# Designing a minibinder against a Thermincola cell wall hydrolase

The target is a cell wall hydrolase/autolysin from Thermincola.

Target sequence: MWVVGVIFLLSICRIGLNKYREYAWQEEMYHRGIKNKVIVIDPGHGGADPGAMVGSLKEADINLSLARELKKELEGTGAKAVLTREDKGPLVPEKKMSYVQWMENLRRRREFALEEKGHILISIHGNANNSKQASGGIVYYTQFNKNNMRLASNIQEQLNLYWGADNDMLEKGLSVIAWDKMPSVLVEAGFLTNPRDRKVLSSYAGRKKLARAIAVGIKQYCDGLPEQ

Starting minibinder: MEEKKKKIVKIAKELAPMLVEELRKAGKNEQADYVEMLAEILANSSDEALKDDLINFIASAQEAMEAIGSKNPKMPAMTKQLEKLYNILNDN

Modelled complex:
Amino acid sequence: MWVVGVIFLLSICRIGLNKYREYAWQEEMYHRGIKNKVIVIDPGHGGADPGAMVGSLKEADINLSLARELKKELEGTGAKAVLTREDKGPLVPEKKMSYVQWMENLRRRREFALEEKGHILISIHGNANNSKQASGGIVYYTQFNKNNMRLASNIQEQLNLYWGADNDMLEKGLSVIAWDKMPSVLVEAGFLTNPRDRKVLSSYAGRKKLARAIAVGIKQYCDGLPEQ
Amino acid sequence: MEEKKKKIVKIAKELAPMLVEELRKAGKNEQADYVEMLAEILANSSDEALKDDLINFIASAQEAMEAIGSKNPKMPAMTKQLEKLYNILNDN
């Protein structure tokens, strides 16, 4: 009697172990492209530079909040994610930086990515337009790195799915991404000047879902890489 | 390659003065000073730094041309020179 009960219990444990092993294998295979990649996230503006403003809403604050959510989403994939800044910065929102100081700040963001041994640099911004009708996400890239277009394309596709949009990614010589040391893009996540986009960008639930869309694009890019 | 560097420096010596002049006319003197600095760095670039210095110069030229504005009568000439630099960069 008890021998039959022991055999039955061992069979149940074996089934459970096999299901666990299959799940663990599927998780490992799903993340193998992005696992252990170092993703450097650059929340645009900050410190004395608020970025675009709509009333009291500052682009720099939205960029930081969205970048923090993106970091969480990427760490869930087994990637390492690091931010170029962790807070607003210390001072002086009314004082305008000189052009040289501004360019030095952009260079330091890129240098941070090298110091962290980054594989990808993602600059996070909120867009603005004189037209309140301009909407959705737009990814900017340069041709200085051969992988930029594919990185931009994967993220742009996910932004379009999220927003229900058909925006094109755009080539633009933006200094923060103007280099060849790693794949680098600037994500204009949505338009602060558009009421629908602003509502999403201003909400935790909206930022979380938007960050997930961006993270899926980054993961799709990484899944397409040869071992580097 | 020494020939590639000579071509780059020649083009930058034609492009940078146009950018600087138009930036100063637009009141963008700090940006003009920055373009001059990058042109000088590029002209004196080592073989090892040439690509990085070229990329930095191209990016600054693009930002300068945006600040100058698309209606400027020198825009076609500046665009032509910038395109030559892009072609050299992409040609390896």

Every structure and outcome here comes from computational prediction, not from measurement.

## The binder's first and fourth helices, and target F144 and Y99

The first candidate makes the replacement V9I in helix 1 of the binder, and predicted binding is about the same. Isoleucine adds a carbon to a side chain that is already branched and hydrophobic, and neither residue keeps a steady contact with the target. The starting design remains the running best.

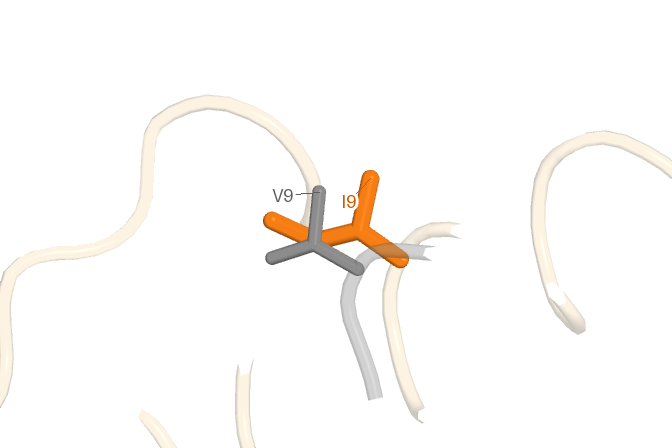
The V9I site, with no target residue near enough to draw; close-ups show the old side chain in gray, the new one in orange and any target residues in blue. The close-ups each come from a single predicted structure, whose polar contacts are dashed; the description keeps to bonds found in a majority of the models.

Next comes L89R, in binder helix 4. Predicted binding is weaker. The leucine rests against F144, an aromatic residue in a target loop, and with arginine in its place the binder can no longer be positioned with confidence. A charged group is probably a poor substitute for the oily surface that leucine offers the ring, so L89 stays.

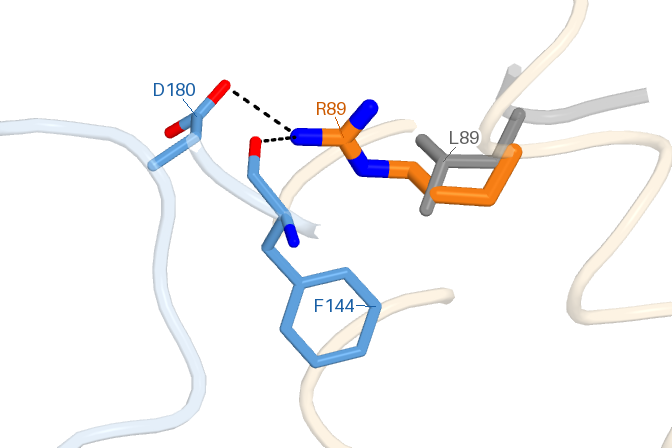
L89R on the binder, with target residues F144 and D180.

Pairing Q31M in binder helix 2 with Y86H in helix 4 leaves predicted binding essentially unchanged. Methionine still lies against target Y99 but gives up the glutamine's hydrogen bond to it, while histidine only grazes target F144, where the tyrosine made fuller contact.

Elsewhere, binder E63 loses its hydrogen bonds to target Y99 and the backbone of S175. In exchange, binder A59 and E63 settle against target L174, and A59 forms a backbone-to-backbone hydrogen bond with it. The gains may offset the losses, though neither replacement can be judged alone. The pair is not carried forward.

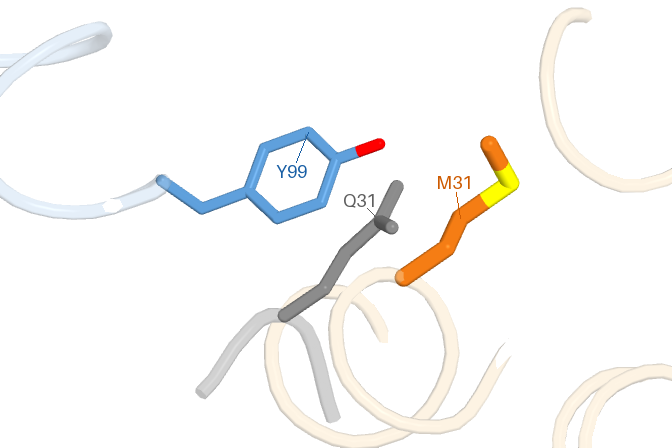
Q31M on the binder, beside target Y99.

With E83Y, in binder helix 4, predicted binding is stronger. Neither the glutamate nor the tyrosine touches the target consistently, so the contacts do not explain the gain. This candidate becomes the running best.

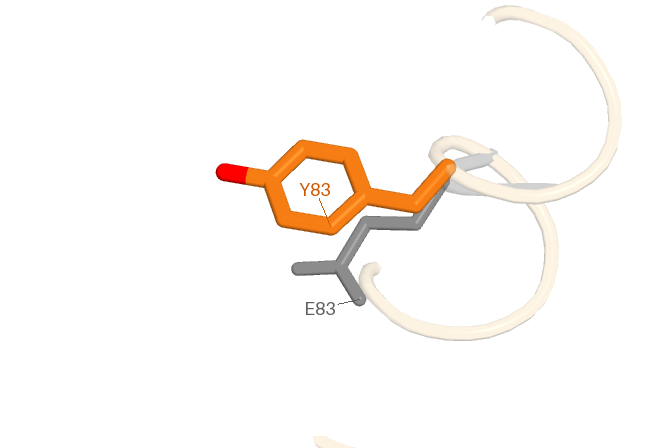
E83Y on the binder, with no target residue close enough to appear.

## The central helices and the target's loops

The replacement I55V, in binder helix 3, makes predicted binding much weaker. Isoleucine nestles against target F144 and D180, whereas the valine version has no reliably modelled placement. Valine is just one carbon smaller, which suggests that this spot depends on a close fit and needs the full reach of isoleucine. I55 is retained.

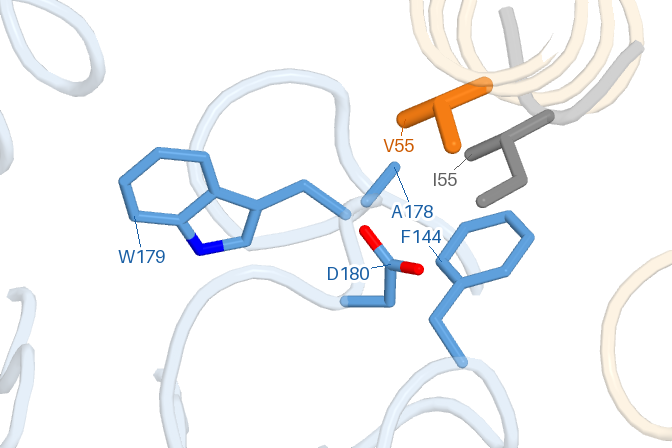
I55V on the binder, among target residues F144, A178, W179 and D180.

Further along the same helix, a candidate combines I58M and A59V. Predicted binding is far weaker. In the running best, binder I58 leans on target F144, and A59 just brushes target F144, G173 and A178. After the replacements, the prediction cannot settle on how the proteins meet. Flexible methionine may support the ring less well, or valine may crowd a space suited to alanine, but the two effects cannot be separated. Both replacements are dropped.

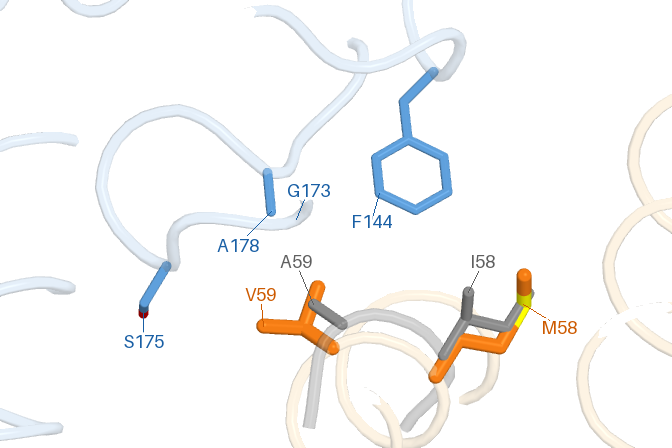
A59V and I58M on the binder, with target F144, G173, S175 and A178.

Another pair, K51W and E66Y, sits toward opposite ends of binder helix 3 and gives weaker predicted binding. Each original residue forms a salt bridge, binder K51 with target D180 and binder E66 with target K172. Neither aromatic newcomer finds a lasting contact. Binder E63 also trades its hydrogen bonds to target Y99 and the S175 backbone for contact with L174. The lost charge pairs are a plausible cause, although the share of each is unknown. The running best is unchanged.

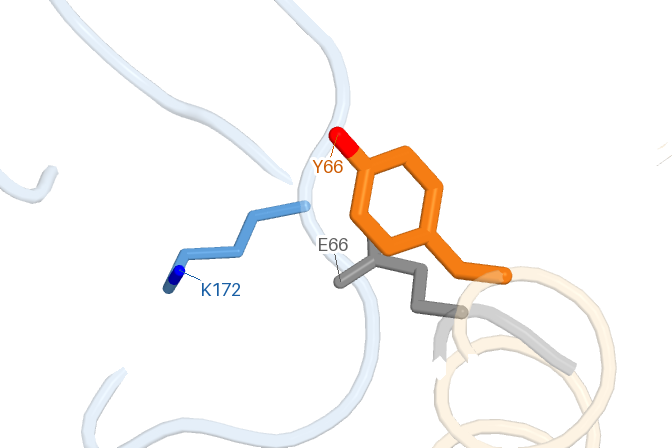
E66Y on the binder, alongside target K172.

In binder helix 2, E30Y leads to much weaker predicted binding. The glutamate lies against target Y99 and hydrogen-bonds to its backbone; with tyrosine, the binder's placement becomes uncertain. A carboxylate is a good acceptor for a backbone NH, and a bulky ring probably cannot reproduce that geometry. E30 stays.

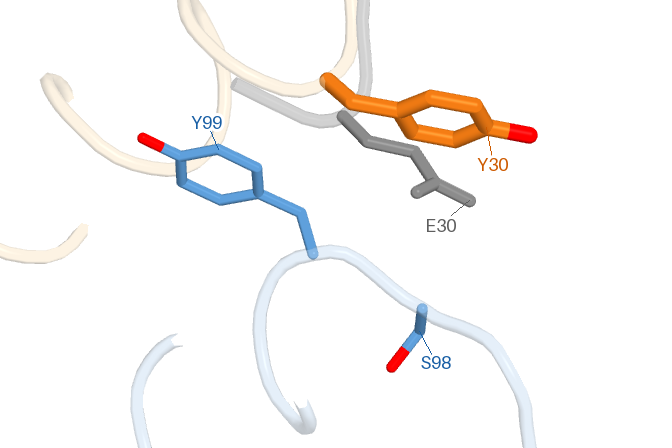
E30Y on the binder, with target S98 and Y99.

The next candidate carries K10E in binder helix 1 and Q62R in helix 3. Predicted binding is much stronger. Position 10 has no steady target contact before or after. At position 62, arginine keeps the glutamine's contact with target G173 and adds a salt bridge to target E171.

A long, positive side chain reaching an acidic loop residue is the most visible explanation, but Q62R is never tested alone, and K10E may contribute. Both join E83Y in the running best.

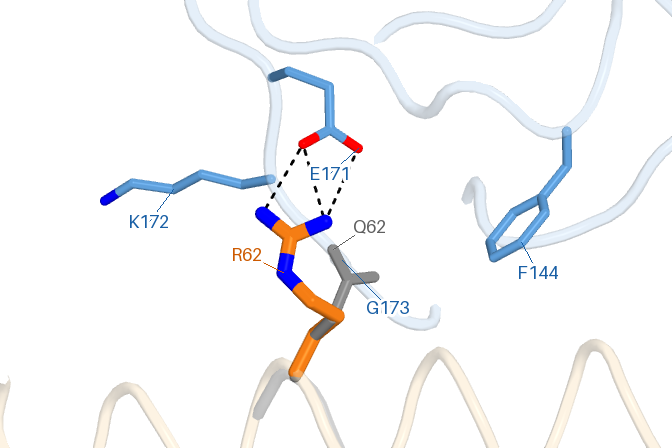
Q62R on the binder, with target F144, E171, K172 and G173.

## Around the ring of target F144

When I58L in binder helix 3 is combined with N87K in helix 4, predicted binding is far weaker. Leucine meets target F144 just as isoleucine does, and position 87 has no persistent target contact in either form, so the contacts offer no clear explanation. The branching of isoleucine may matter, since the methionine candidate also fares poorly, but each comes with a second replacement. This pair is set aside.

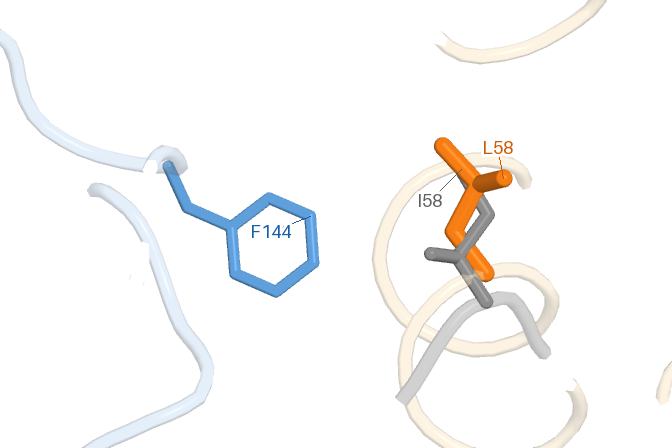
I58L on the binder, next to target F144.

Y86L, in binder helix 4, yields much weaker predicted binding. Tyrosine sits against target F144, while leucine makes no dependable contact. Being hydrophobic is apparently not enough here, and the reach or flat face of a ring may be needed. That would fit the earlier histidine, which keeps a light touch on F144 in a candidate with little net change, albeit alongside Q31M. The running best keeps Y86.

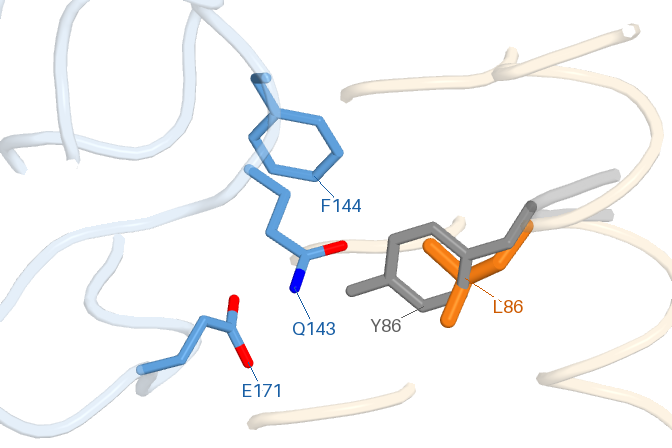
Y86L on the binder, with target Q143, F144 and E171.

## The target's helical face, from Y99 to R110

Predicted binding is weaker with Y34R, in binder helix 2. The tyrosine covers a hydrophobic patch formed by target Y99, V100 and M103, of which arginine reaches only Y99.

The binder also shifts. Its M37, A59 and R62 gain close contacts with target Y99, L174 and E171, respectively. Meanwhile binder E30 loses its hydrogen bond to the backbone of target Y99, binder Q31 stops resting on that tyrosine, and binder R62 leaves target G173. A slender, charged side chain seems a poor cover for this patch, and the replacement is not kept.

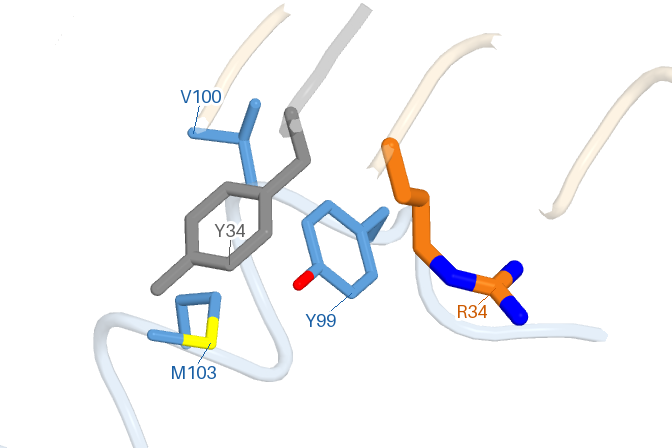
Y34R on the binder, facing target Y99, V100 and M103.

At the same position, Y34W gives weaker predicted binding than the running best. Tryptophan touches target Y99, V100 and M103 as tyrosine does, so no lost contact accounts for the drop. Taken with the arginine result, this suggests that the site prefers the particular size and shape of tyrosine, or perhaps its hydroxyl. Y34 remains.

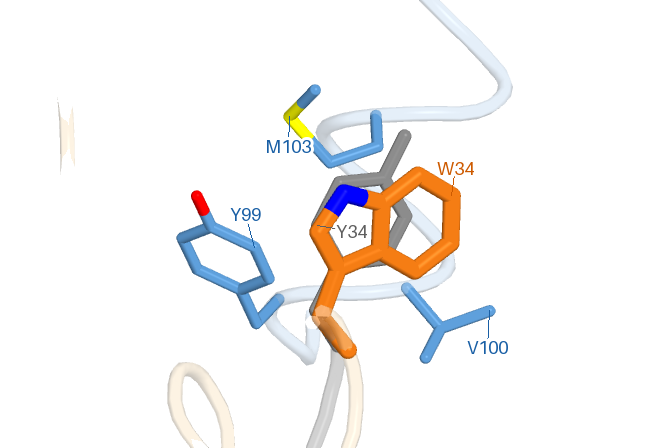
Y34W on the binder, with target Y99, V100 and M103.

The candidate with N56E, in binder helix 3, shows stronger predicted binding. Asparagine only skims target R110 and A178, whereas glutamate forms salt bridges with target R107 and R110. Binder Y34 also gains a hydrogen bond to target R107. The extra length and negative charge likely let this position engage arginines that a short, neutral amide leaves largely unused. N56E enters the running best.

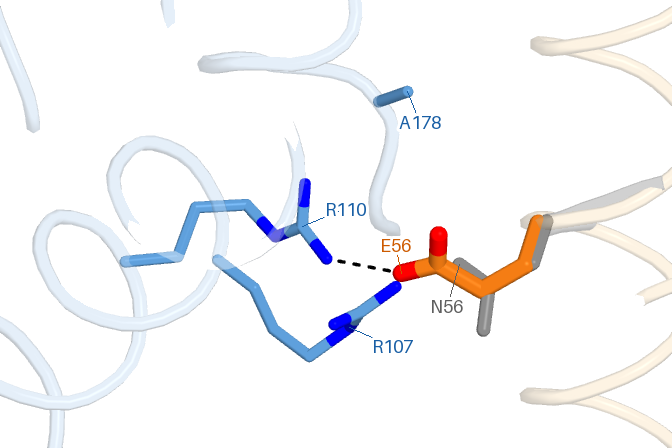
N56E on the binder, with target R107, R110 and A178.

Back in binder helix 2, Q31G makes predicted binding far weaker. Glutamine both presses against target Y99 and hydrogen-bonds to it. Glycine hardly reaches it, and binder E63 loses its own hydrogen bond to that tyrosine.

The earlier Q31M candidate lacks both bonds too, yet holds level, so the missing side-chain bulk may matter more, as may glycine's tendency to loosen helices. That comparison is tentative because Q31M comes with Y86H. Q31 stays.

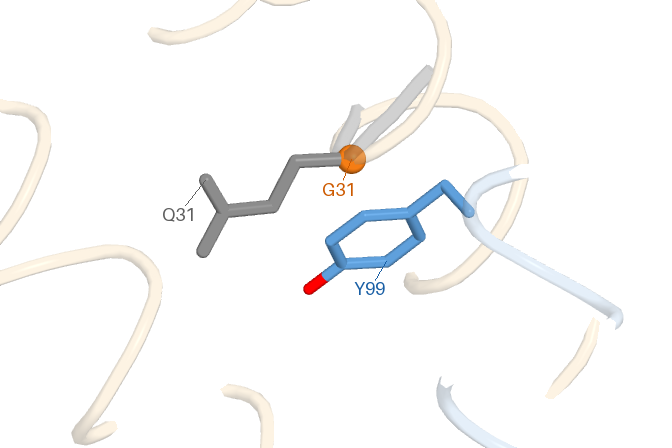
Q31G on the binder, beside target Y99.

## The interface as a whole

The best design overall carries K10E, N56E, Q62R and E83Y, and its predicted binding is much stronger than that of the starting design. Its interface is modelled with confidence.

Final minibinder: MEEKKKKIVEIAKELAPMLVEELRKAGKNEQADYVEMLAEILANSSDEALKDDLIEFIASAREAMEAIGSKNPKMPAMTKQLYKLYNILNDN

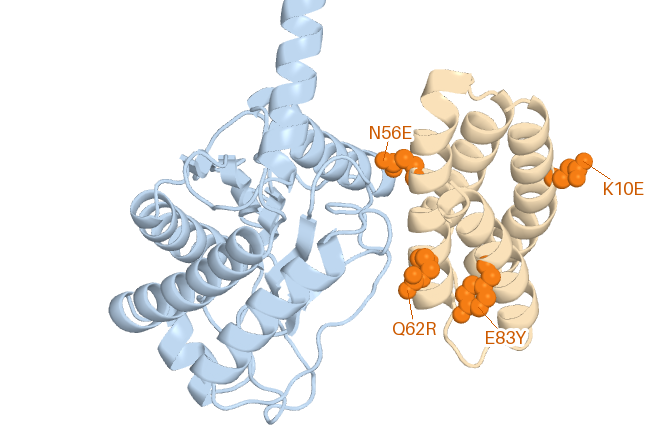
The final complex, with the target in pale blue, the binder in pale orange and the side chains that differ from the start as orange spheres.

The predictions favor a binder that fits closely around two aromatic residues of the target. Target F144 is held by binder I55, I58, Y86 and L89, with isoleucine preferred at 55 and possibly 58, a ring at 86 and a nonpolar side chain at 89. Target Y99 takes hydrogen bonds from binder E30, Q31 and E63, while binder Y34 covers it and target M103. Here the favored choices are glutamate at 30, a side chain of some length at 31 and tyrosine at 34.

Around these patches, the predictions favor complementary charges: binder E56 opposite target R107 and R110, binder R62 opposite target E171, and binder K51 opposite target D180. Binder D52 pairs with target K181, although it also lies near the like-charged D180.

They argue against trimming the binder's side chains at 31, 55 or 86, putting arginine into the hydrophobic contacts at 34 or 89, enlarging the ring at 34, and exchanging well-paired charged residues for bulky aromatics.